Interviewer: The target is a TonB-dependent receptor from Cytophagales, possibly just one domain of it: MKKQFLFTLFFAFFFAAMSQIQAQSRTVSGTVKDYEGKALQGITVQIKGTTMGAGTNANGGFKMKAGIGVLLVFSKKGFITEEVAIGNKTQIDVTMYPDTRKGKRKRKKAMKKKK

The starting antibody Fv is: VH: QVQLQESGPGLVKPSETLSLTCTVSGGSVSDSYYGWGWIRQPPGKGLEWIGSIYLGGGIDYNPSLKSRVTISVDTSKNQFSLKMNSMTAADTAVYYCARQEVYIDPENPPPLHYLLDYWGQGTLVTVSS VL: QSALTQPPSVSGAPGQRVAISCTGSSANIGEGSIIHWYQQLPRTAPKLLIYGKDKRPSGVPDRFSGSQSGTSASLVITGLQPEDEADYFCQSFDPSSAVLVFGTGTKVTVL

Modelled complex:
Amino acid sequence: MKKQFLFTLFFAFFFAAMSQIQAQSRTVSGTVKDYEGKALQGITVQIKGTTMGAGTNANGGFKMKAGIGVLLVFSKKGFITEEVAIGNKTQIDVTMYPDTRKGKRKRKKAMKKKK
Amino acid sequence: QVQLQESGPGLVKPSETLSLTCTVSGGSVSDSYYGWGWIRQPPGKGLEWIGSIYLGGGIDYNPSLKSRVTISVDTSKNQFSLKMNSMTAADTAVYYCARQEVYIDPENPPPLHYLLDYWGQGTLVTVSS
Amino acid sequence: QSALTQPPSVSGAPGQRVAISCTGSSANIGEGSIIHWYQQLPRTAPKLLIYGKDKRPSGVPDRFSGSQSGTSASLVITGLQPEDEADYFCQSFDPSSAVLVFGTGTKVTVL
């Protein structure tokens, strides 16, 4: 009986926490640049699993509404798609790499350095 | 050049489920930049968007059809599919698959806009007893 | 439910100019909408003809042009040719409902 009550309370708390996460939507912004620091205009930034998102402007800047813990997908033809888990962050800056042999090599090197 | 081809039955009985598949060549359904959509056109009538899917399970449906439509992707076969339940005579149409591309207005980029840049040939589906 | 409104038909003689209107409202497609156009030749699939209000994909002749002001757009065909006889559809995306919206379609007849 006490174990069933604790298990039921845990499920109720879990569903309540899930509801709070889904209801929290706030402004997320940032910049997108290539590996040489050049601003990338026309990058598509989408919440993974939706069509909701924004494009980057001439300064590589974007601004959009997003909930806590979503995955943002950064894409453009000719570039390696980047997925970023944002957690609680509201400022997201991304470096993108051309889908070329050189770009892949630069990206691989950069990913090792971050570890 | 990307190409799309619909396949499936041309005749469906009332109340049954339509199942269509679109085979993609010259491109990949796994490319997260693109969406993959279904559109229909009753004979002599206009175009109606049914829904579109992105890799990772993001799906949008026409609200008027949402209750009876399912779109899915099979990345191993480079295909995406449409299921539509409870077919009626009003569902008789040519069904098209298409690739969905994003357009970003360079003067006002925050909103995303969508278009359909490549279409399959279409397949006629008739709903009849 | 809501569609973009187009005239059902327009006609012209070879060499003439025809224009096709596409009209929405802020209630059904929102301000800042972007209109694209498709050509559907008889018994064929639609083909993207004009995108982003006024841009032509590679392979579309320059006698096709588009323009847009607010939720009203126009497709113009100059130097009308017999192969331009087709149905023409405008299209937008409504971000509030995540719906692609097509126009009612216009049949162009070459006399």

Designer: Every structure and outcome here comes from a prediction model, and real binding may differ.

Interviewer: Numbering sequentially along the heavy (H:) and light (L:) chains, take H:G58R in CDR-H2 with H:Y114V in CDR-H3. Neither original residue has reliable contacts, since the model cannot place the starting antibody. Do these mutations undermine its prospects?

Designer: Yes, predicted binding is worse. The variant also lacks a dependable pose, so contacts cannot explain why. The start remains the baseline.

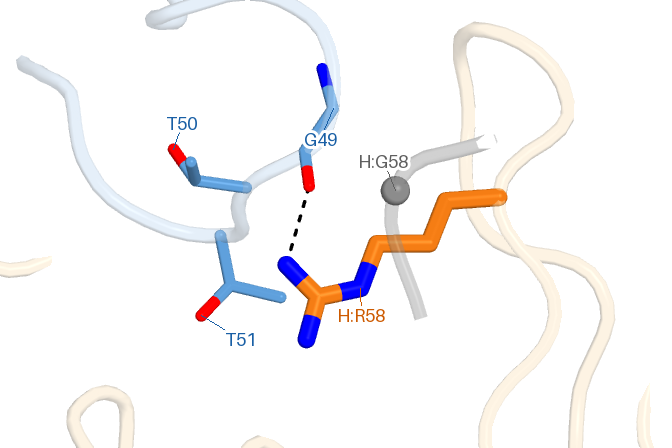
H:G58R near target Gly49, Thr50 and Thr51, with the old side chain gray, the new one orange and target residues blue. Throughout, dashed lines are the polar contacts of just the one model drawn; a bond that most other predictions lack is treated as absent in the text.

Interviewer: If H:D60Y in CDR-H2 and L:A98S in CDR-L3 went in, again at positions without established contacts, would the complex be more or less stable?

Designer: Far more stable, in the model, and this becomes the baseline. A clear pose emerges: H:Tyr60 rests against target Thr50 and Thr51, while L:Ser98 touches and hydrogen-bonds to Thr51. An aromatic ring and a small hydroxyl plausibly suit this uncharged, threonine-bearing loop.

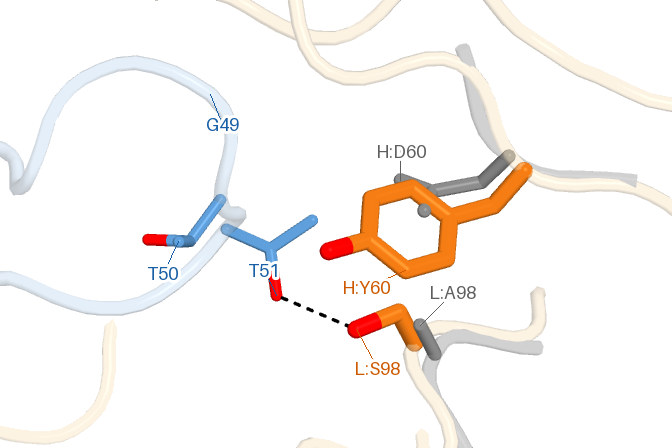
H:D60Y and L:A98S beside target Gly49, Thr50 and Thr51, with the old binder overlaid on the new pose.

Interviewer: H:Tyr114 hydrogen-bonds to target Gln46 and the Thr51 backbone, and joins L:Ser98 against Thr51. What is your best estimate for H:Y114D with L:S98L?

Designer: Binding weakens greatly, by this estimate, and the pose becomes uncertain. Aspartate lacks tyrosine's reach and leucine has no hydroxyl, so Thr51 may lose both partners.

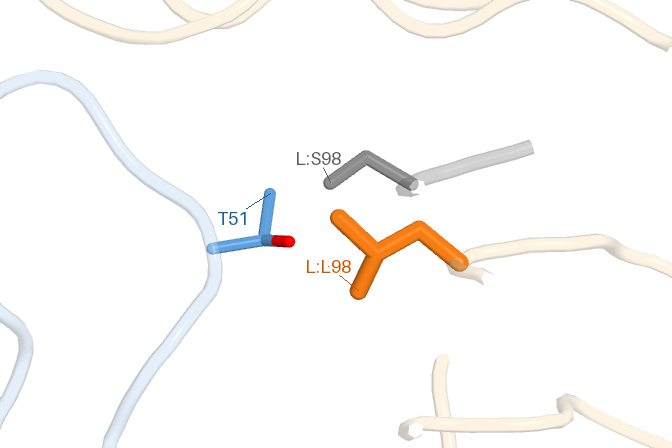
L:S98L next to target Thr51.

Interviewer: H:Tyr33 in CDR-H1 lies against target Lys76 and Lys77, and H:Tyr54 in CDR-H2 against Thr51. What is the expected outcome of H:Y33N with H:Y54Q?

Designer: Probably much diminished binding, with no trustworthy pose. Amides may be poor substitutes for those flat rings, though either mutation could be responsible.

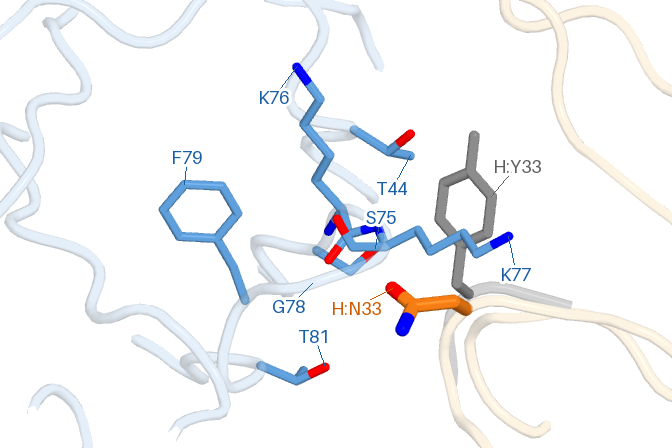
H:Y33N with target Ser75, Lys76, Lys77 and their neighbors.

Interviewer: H:Gly58 grazes target Gly49 and Thr50, while H:Leu112 in CDR-H3 covers Thr44, Gln46, Gly53 and Ala54. Does H:G58Y with H:L112M undermine what the baseline does well?

Designer: Yes, predicted binding falls. H:Tyr58 contacts target Gly49 and hydrogen-bonds to its backbone, and H:Met112 trades Ala54 for Met52. But hydrogen bonds from H:Ser32 to target Thr81 and H:Gly56 to Gly49 disappear, as does H:Tyr60's contact with Thr50. The added ring may displace its neighbors.

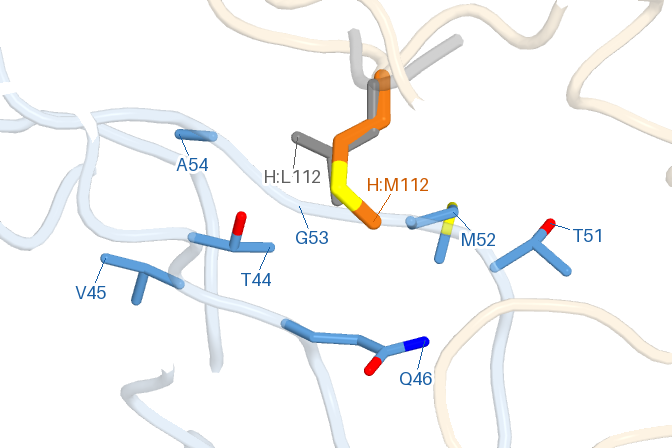
H:L112M among target Thr44, Gln46, Met52, Gly53 and Ala54.

Interviewer: H:Val102 in CDR-H3 brushes target Thr44, and L:Phe93 in CDR-L3 leans on Thr51. With H:V102F and L:F93V, is the complex more or less stable?

Designer: Much less stable, the model predicts, and it cannot settle on a pose. The new ring may crowd the interface, or valine may leave a gap beside Thr51.

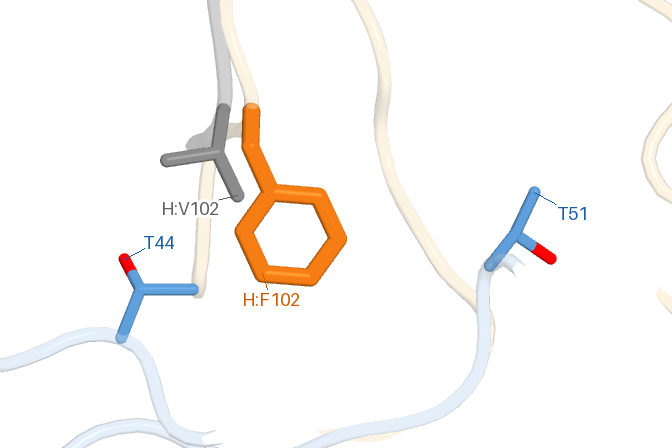
H:V102F near target Thr44 and Thr51, with the variant overlaid on the baseline pose.

Interviewer: H:Tyr60 contacts target Thr50 and Thr51, and L:Ser98 hydrogen-bonds to Thr51. Would you estimate that H:Y60H with L:S98A strengthens, weakens or preserves binding?

Designer: Weakens, by this estimate. H:His60 keeps both contacts, but L:Ala98 hardly reaches Thr51, and H:Pro109 loses its backbone hydrogen bond with target Gly55. The missing hydroxyl may matter. Still, this variant differs from the start only at H:60 and has a pose, suggesting that a ring there helps position the antibody.

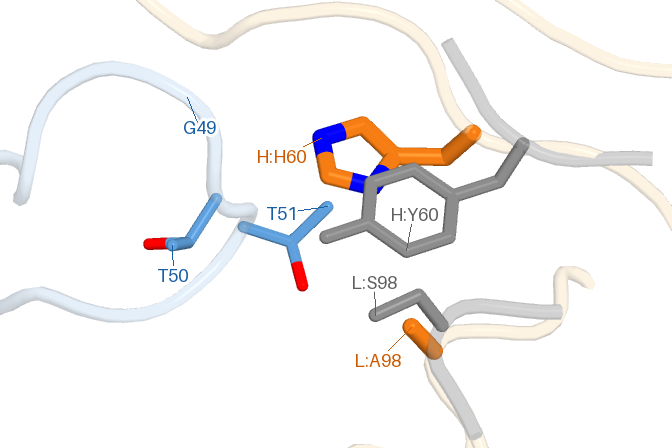
H:Y60H and L:S98A beside target Gly49, Thr50 and Thr51.

Interviewer: In CDR-H3, H:Pro111 skims target Gly53, and H:Tyr114 bridges Gln46 and Thr51. What do you expect from H:P111Q with H:Y114Q?

Designer: Probably far poorer binding, with no reliable placement. Glutamine can hydrogen-bond but may not span that gap, and losing proline could loosen the loop.

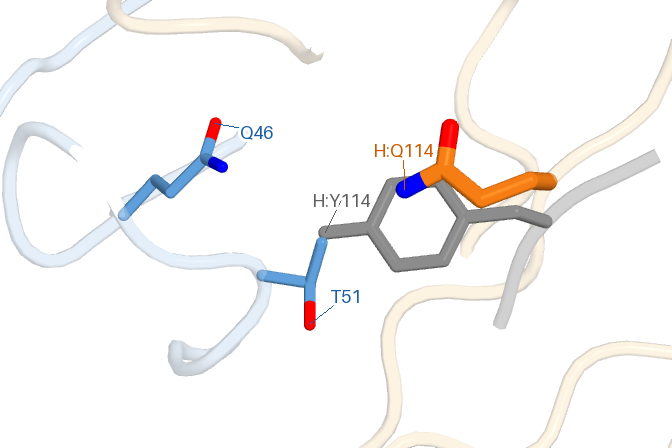
H:Y114Q with target Gln46 and Thr51.

Interviewer: H:Tyr33 sits against target Lys76 and Lys77, and H:Pro110 in CDR-H3 against Ala54. Does H:Y33H with H:P110N undermine the baseline?

Designer: No, it builds on it, with a large predicted gain, and becomes the new baseline. H:His33 contacts target Ser75 instead. H:Asn110 keeps Ala54 and adds a hydrogen bond to the Lys63 backbone. Unlike proline, asparagine can donate hydrogen bonds, and the smaller histidine ring may fit better, but their contributions cannot be separated.

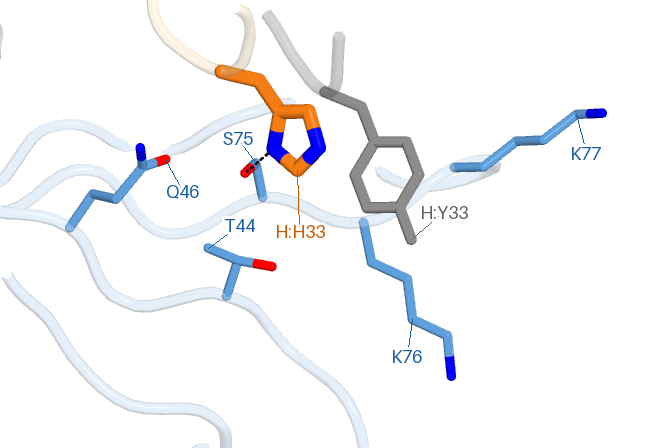
H:Y33H near target Ser75, Lys76 and Lys77.

Interviewer: H:Gly56 in CDR-H2 now only grazes target Gly49, as H:Pro106 in CDR-H3 does Gln41. Would H:G56L with H:P106D make the complex more or less stable?

Designer: Far less stable, as modelled. H:Leu56 makes glancing contacts, including target Val73, Thr81 and Glu83, while H:Asp106 stays marginal. The antibody shifts, pulling H:His33 off target Ser75, and H:Tyr54 and L:Phe93 off Thr51. Leucine's bulk or the loss of proline's rigidity could be the cause.

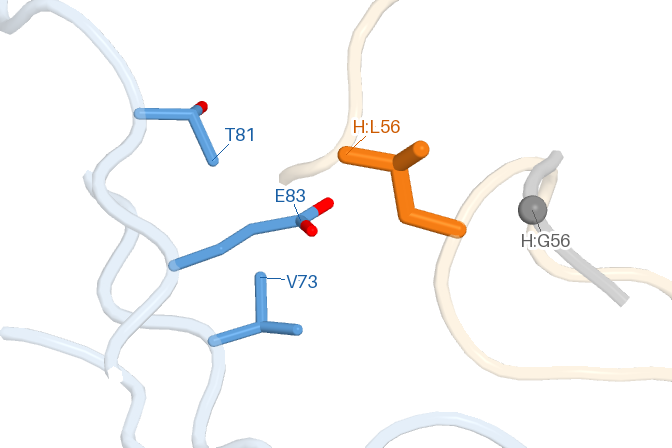
H:G56L near target Val73, Thr81 and Glu83, with the old binder overlaid on the new pose.

Interviewer: What is your estimate for H:G56L paired with H:P111F, replacing light contacts with target Gly49 and Gly53?

Designer: Binding weakens sharply, by this estimate. H:Leu56 meets target Val73 and forms a backbone hydrogen bond with Gly49, but H:Phe111 only brushes Gly53 and Ala54. The pose moves, costing H:His33 its Ser75 contact and H:Asn110 both its partners. The larger side chains may not fit the baseline arrangement.

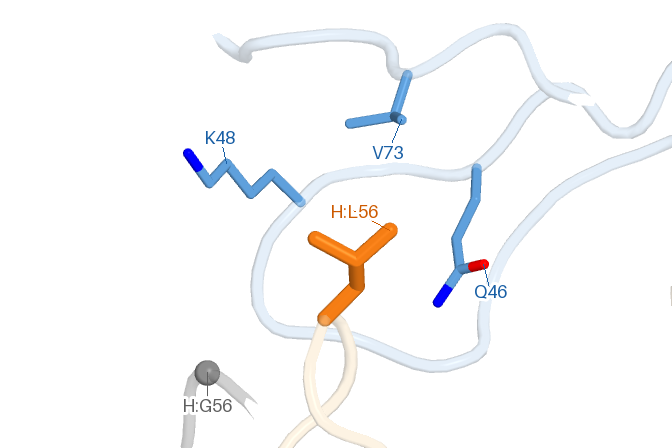
H:G56L with target Gln46, Lys48 and Val73, the old binder overlaid on the new pose.

Interviewer: H:Leu55 has no consistent target contact, and H:Gly56 just reaches Gly49. What is the expected outcome of H:L55K with H:G56L?

Designer: Probably diminished binding. H:Lys55 finds no steady partner, and H:Leu56 again engages target Gly49 and Val73. New hydrogen bonds even join H:Gly57, H:Tyr60 and H:Leu112 to the target backbone, so contacts don't explain the drop. All the H:Leu56 variants fare worse, hinting that this loop needs glycine's size or flexibility.

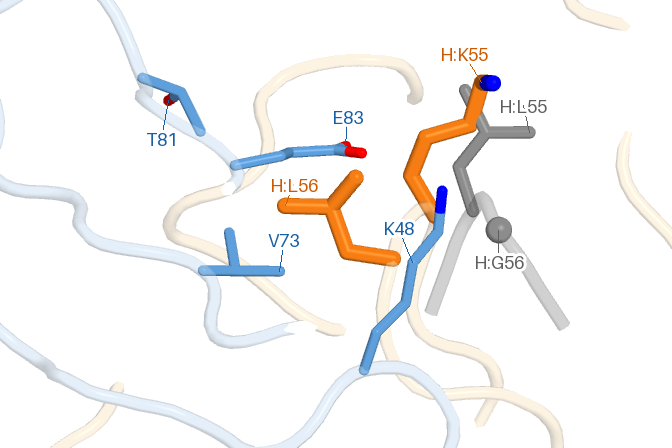
H:L55K and H:G56L near target Lys48, Val73, Thr81 and Glu83, with the old binder overlaid on the new pose.

Interviewer: H:Leu112 spans target Thr44, Gln46, Gly53 and Ala54, and H:Tyr114 links Gln46 to Thr51. Does H:L112I with H:Y114R undermine that?

Designer: Yes, predicted binding declines. H:Ile112 gains a backbone hydrogen bond with Gly53 but leaves Thr44 and Gln46. H:Arg114 keeps the Gln46 bond but loses Thr51. The original shapes seem to cover these strands better.

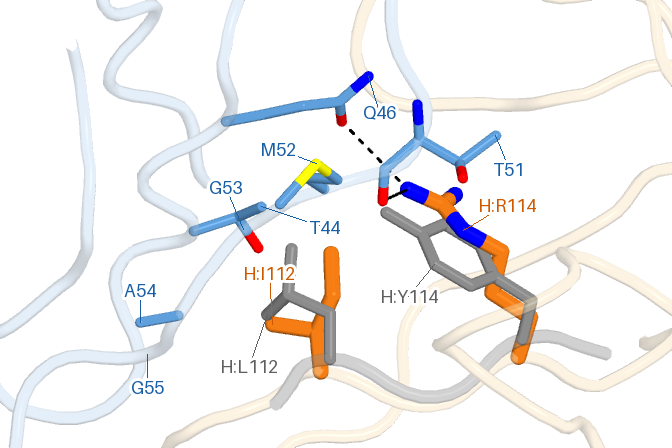
H:L112I and H:Y114R with target Thr44, Gln46, Thr51, Gly53 and Ala54.

Interviewer: H:Ile104 in CDR-H3 lies over target Gly42 and Gly55, while H:Asn110 touches Ala54 and bonds to the Lys63 backbone. With H:I104Q and H:N110Q, is the complex more or less stable?

Designer: Much less stable, by prediction. H:Gln104 keeps its contacts and adds hydrogen bonds to target Thr44 and the Gly42 and Ile43 backbone. H:Gln110 touches Ala54 and Met64 but loses the Lys63 bond, and H:His33 leaves Ser75. Glutamine may be too long at H:110, and the bonds at H:104 may not repay the cost of burying an amide.

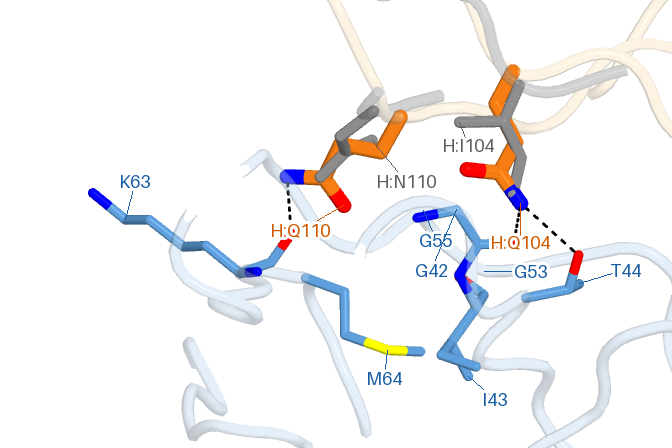
H:I104Q and H:N110Q among target Gly42, Ile43, Thr44, Lys63 and Met64.

Interviewer: Which design comes out best overall?

Designer: The one carrying H:Y33H, H:D60Y, H:P110N and L:A98S. It has a confidently modelled interface and far better predicted binding than the start: VH: QVQLQESGPGLVKPSETLSLTCTVSGGSVSDSHYGWGWIRQPPGKGLEWIGSIYLGGGIYYNPSLKSRVTISVDTSKNQFSLKMNSMTAADTAVYYCARQEVYIDPENPNPLHYLLDYWGQGTLVTVSS VL: QSALTQPPSVSGAPGQRVAISCTGSSANIGEGSIIHWYQQLPRTAPKLLIYGKDKRPSGVPDRFSGSQSGTSASLVITGLQPEDEADYFCQSFDPSSSVLVFGTGTKVTVL

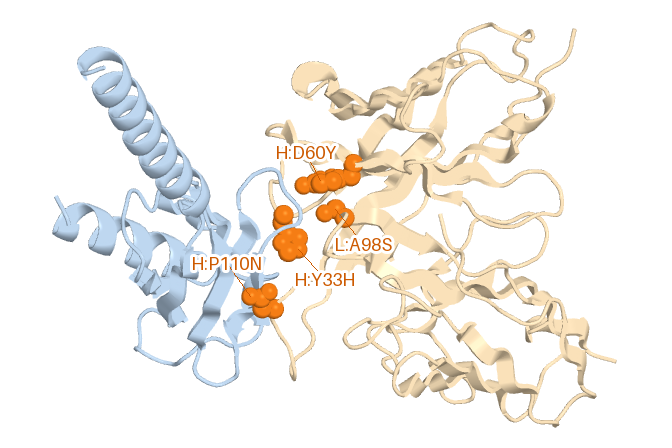
The final complex, with the target pale blue, the binder pale orange and side chains changed from the start as orange spheres.

Interviewer: What does this target want from a binder?

Designer: The predictions favor surrounding target Thr51 with aromatic rings at H:54, H:60, H:114 and L:93, plus a small hydroxyl at L:98. Tyrosine suits H:114 because it also hydrogen-bonds to target Gln46.

Along the target's strands, they favor nonpolar H:Ile104 and H:Leu112 over small residues such as Gly42, Gly53, Ala54 and Gly55. Backbone bonds from H:Pro109 to target Gly55 and H:Asn110 to Lys63 complete that patch, with H:His33 against Ser75.

They disfavor bulk at H:56 and H:58, replacing H:Pro111, and stripping rings from around Thr51. Extra hydrogen bonds do not guarantee a gain. Because the mutations come in pairs, these preferences for individual positions remain inferences.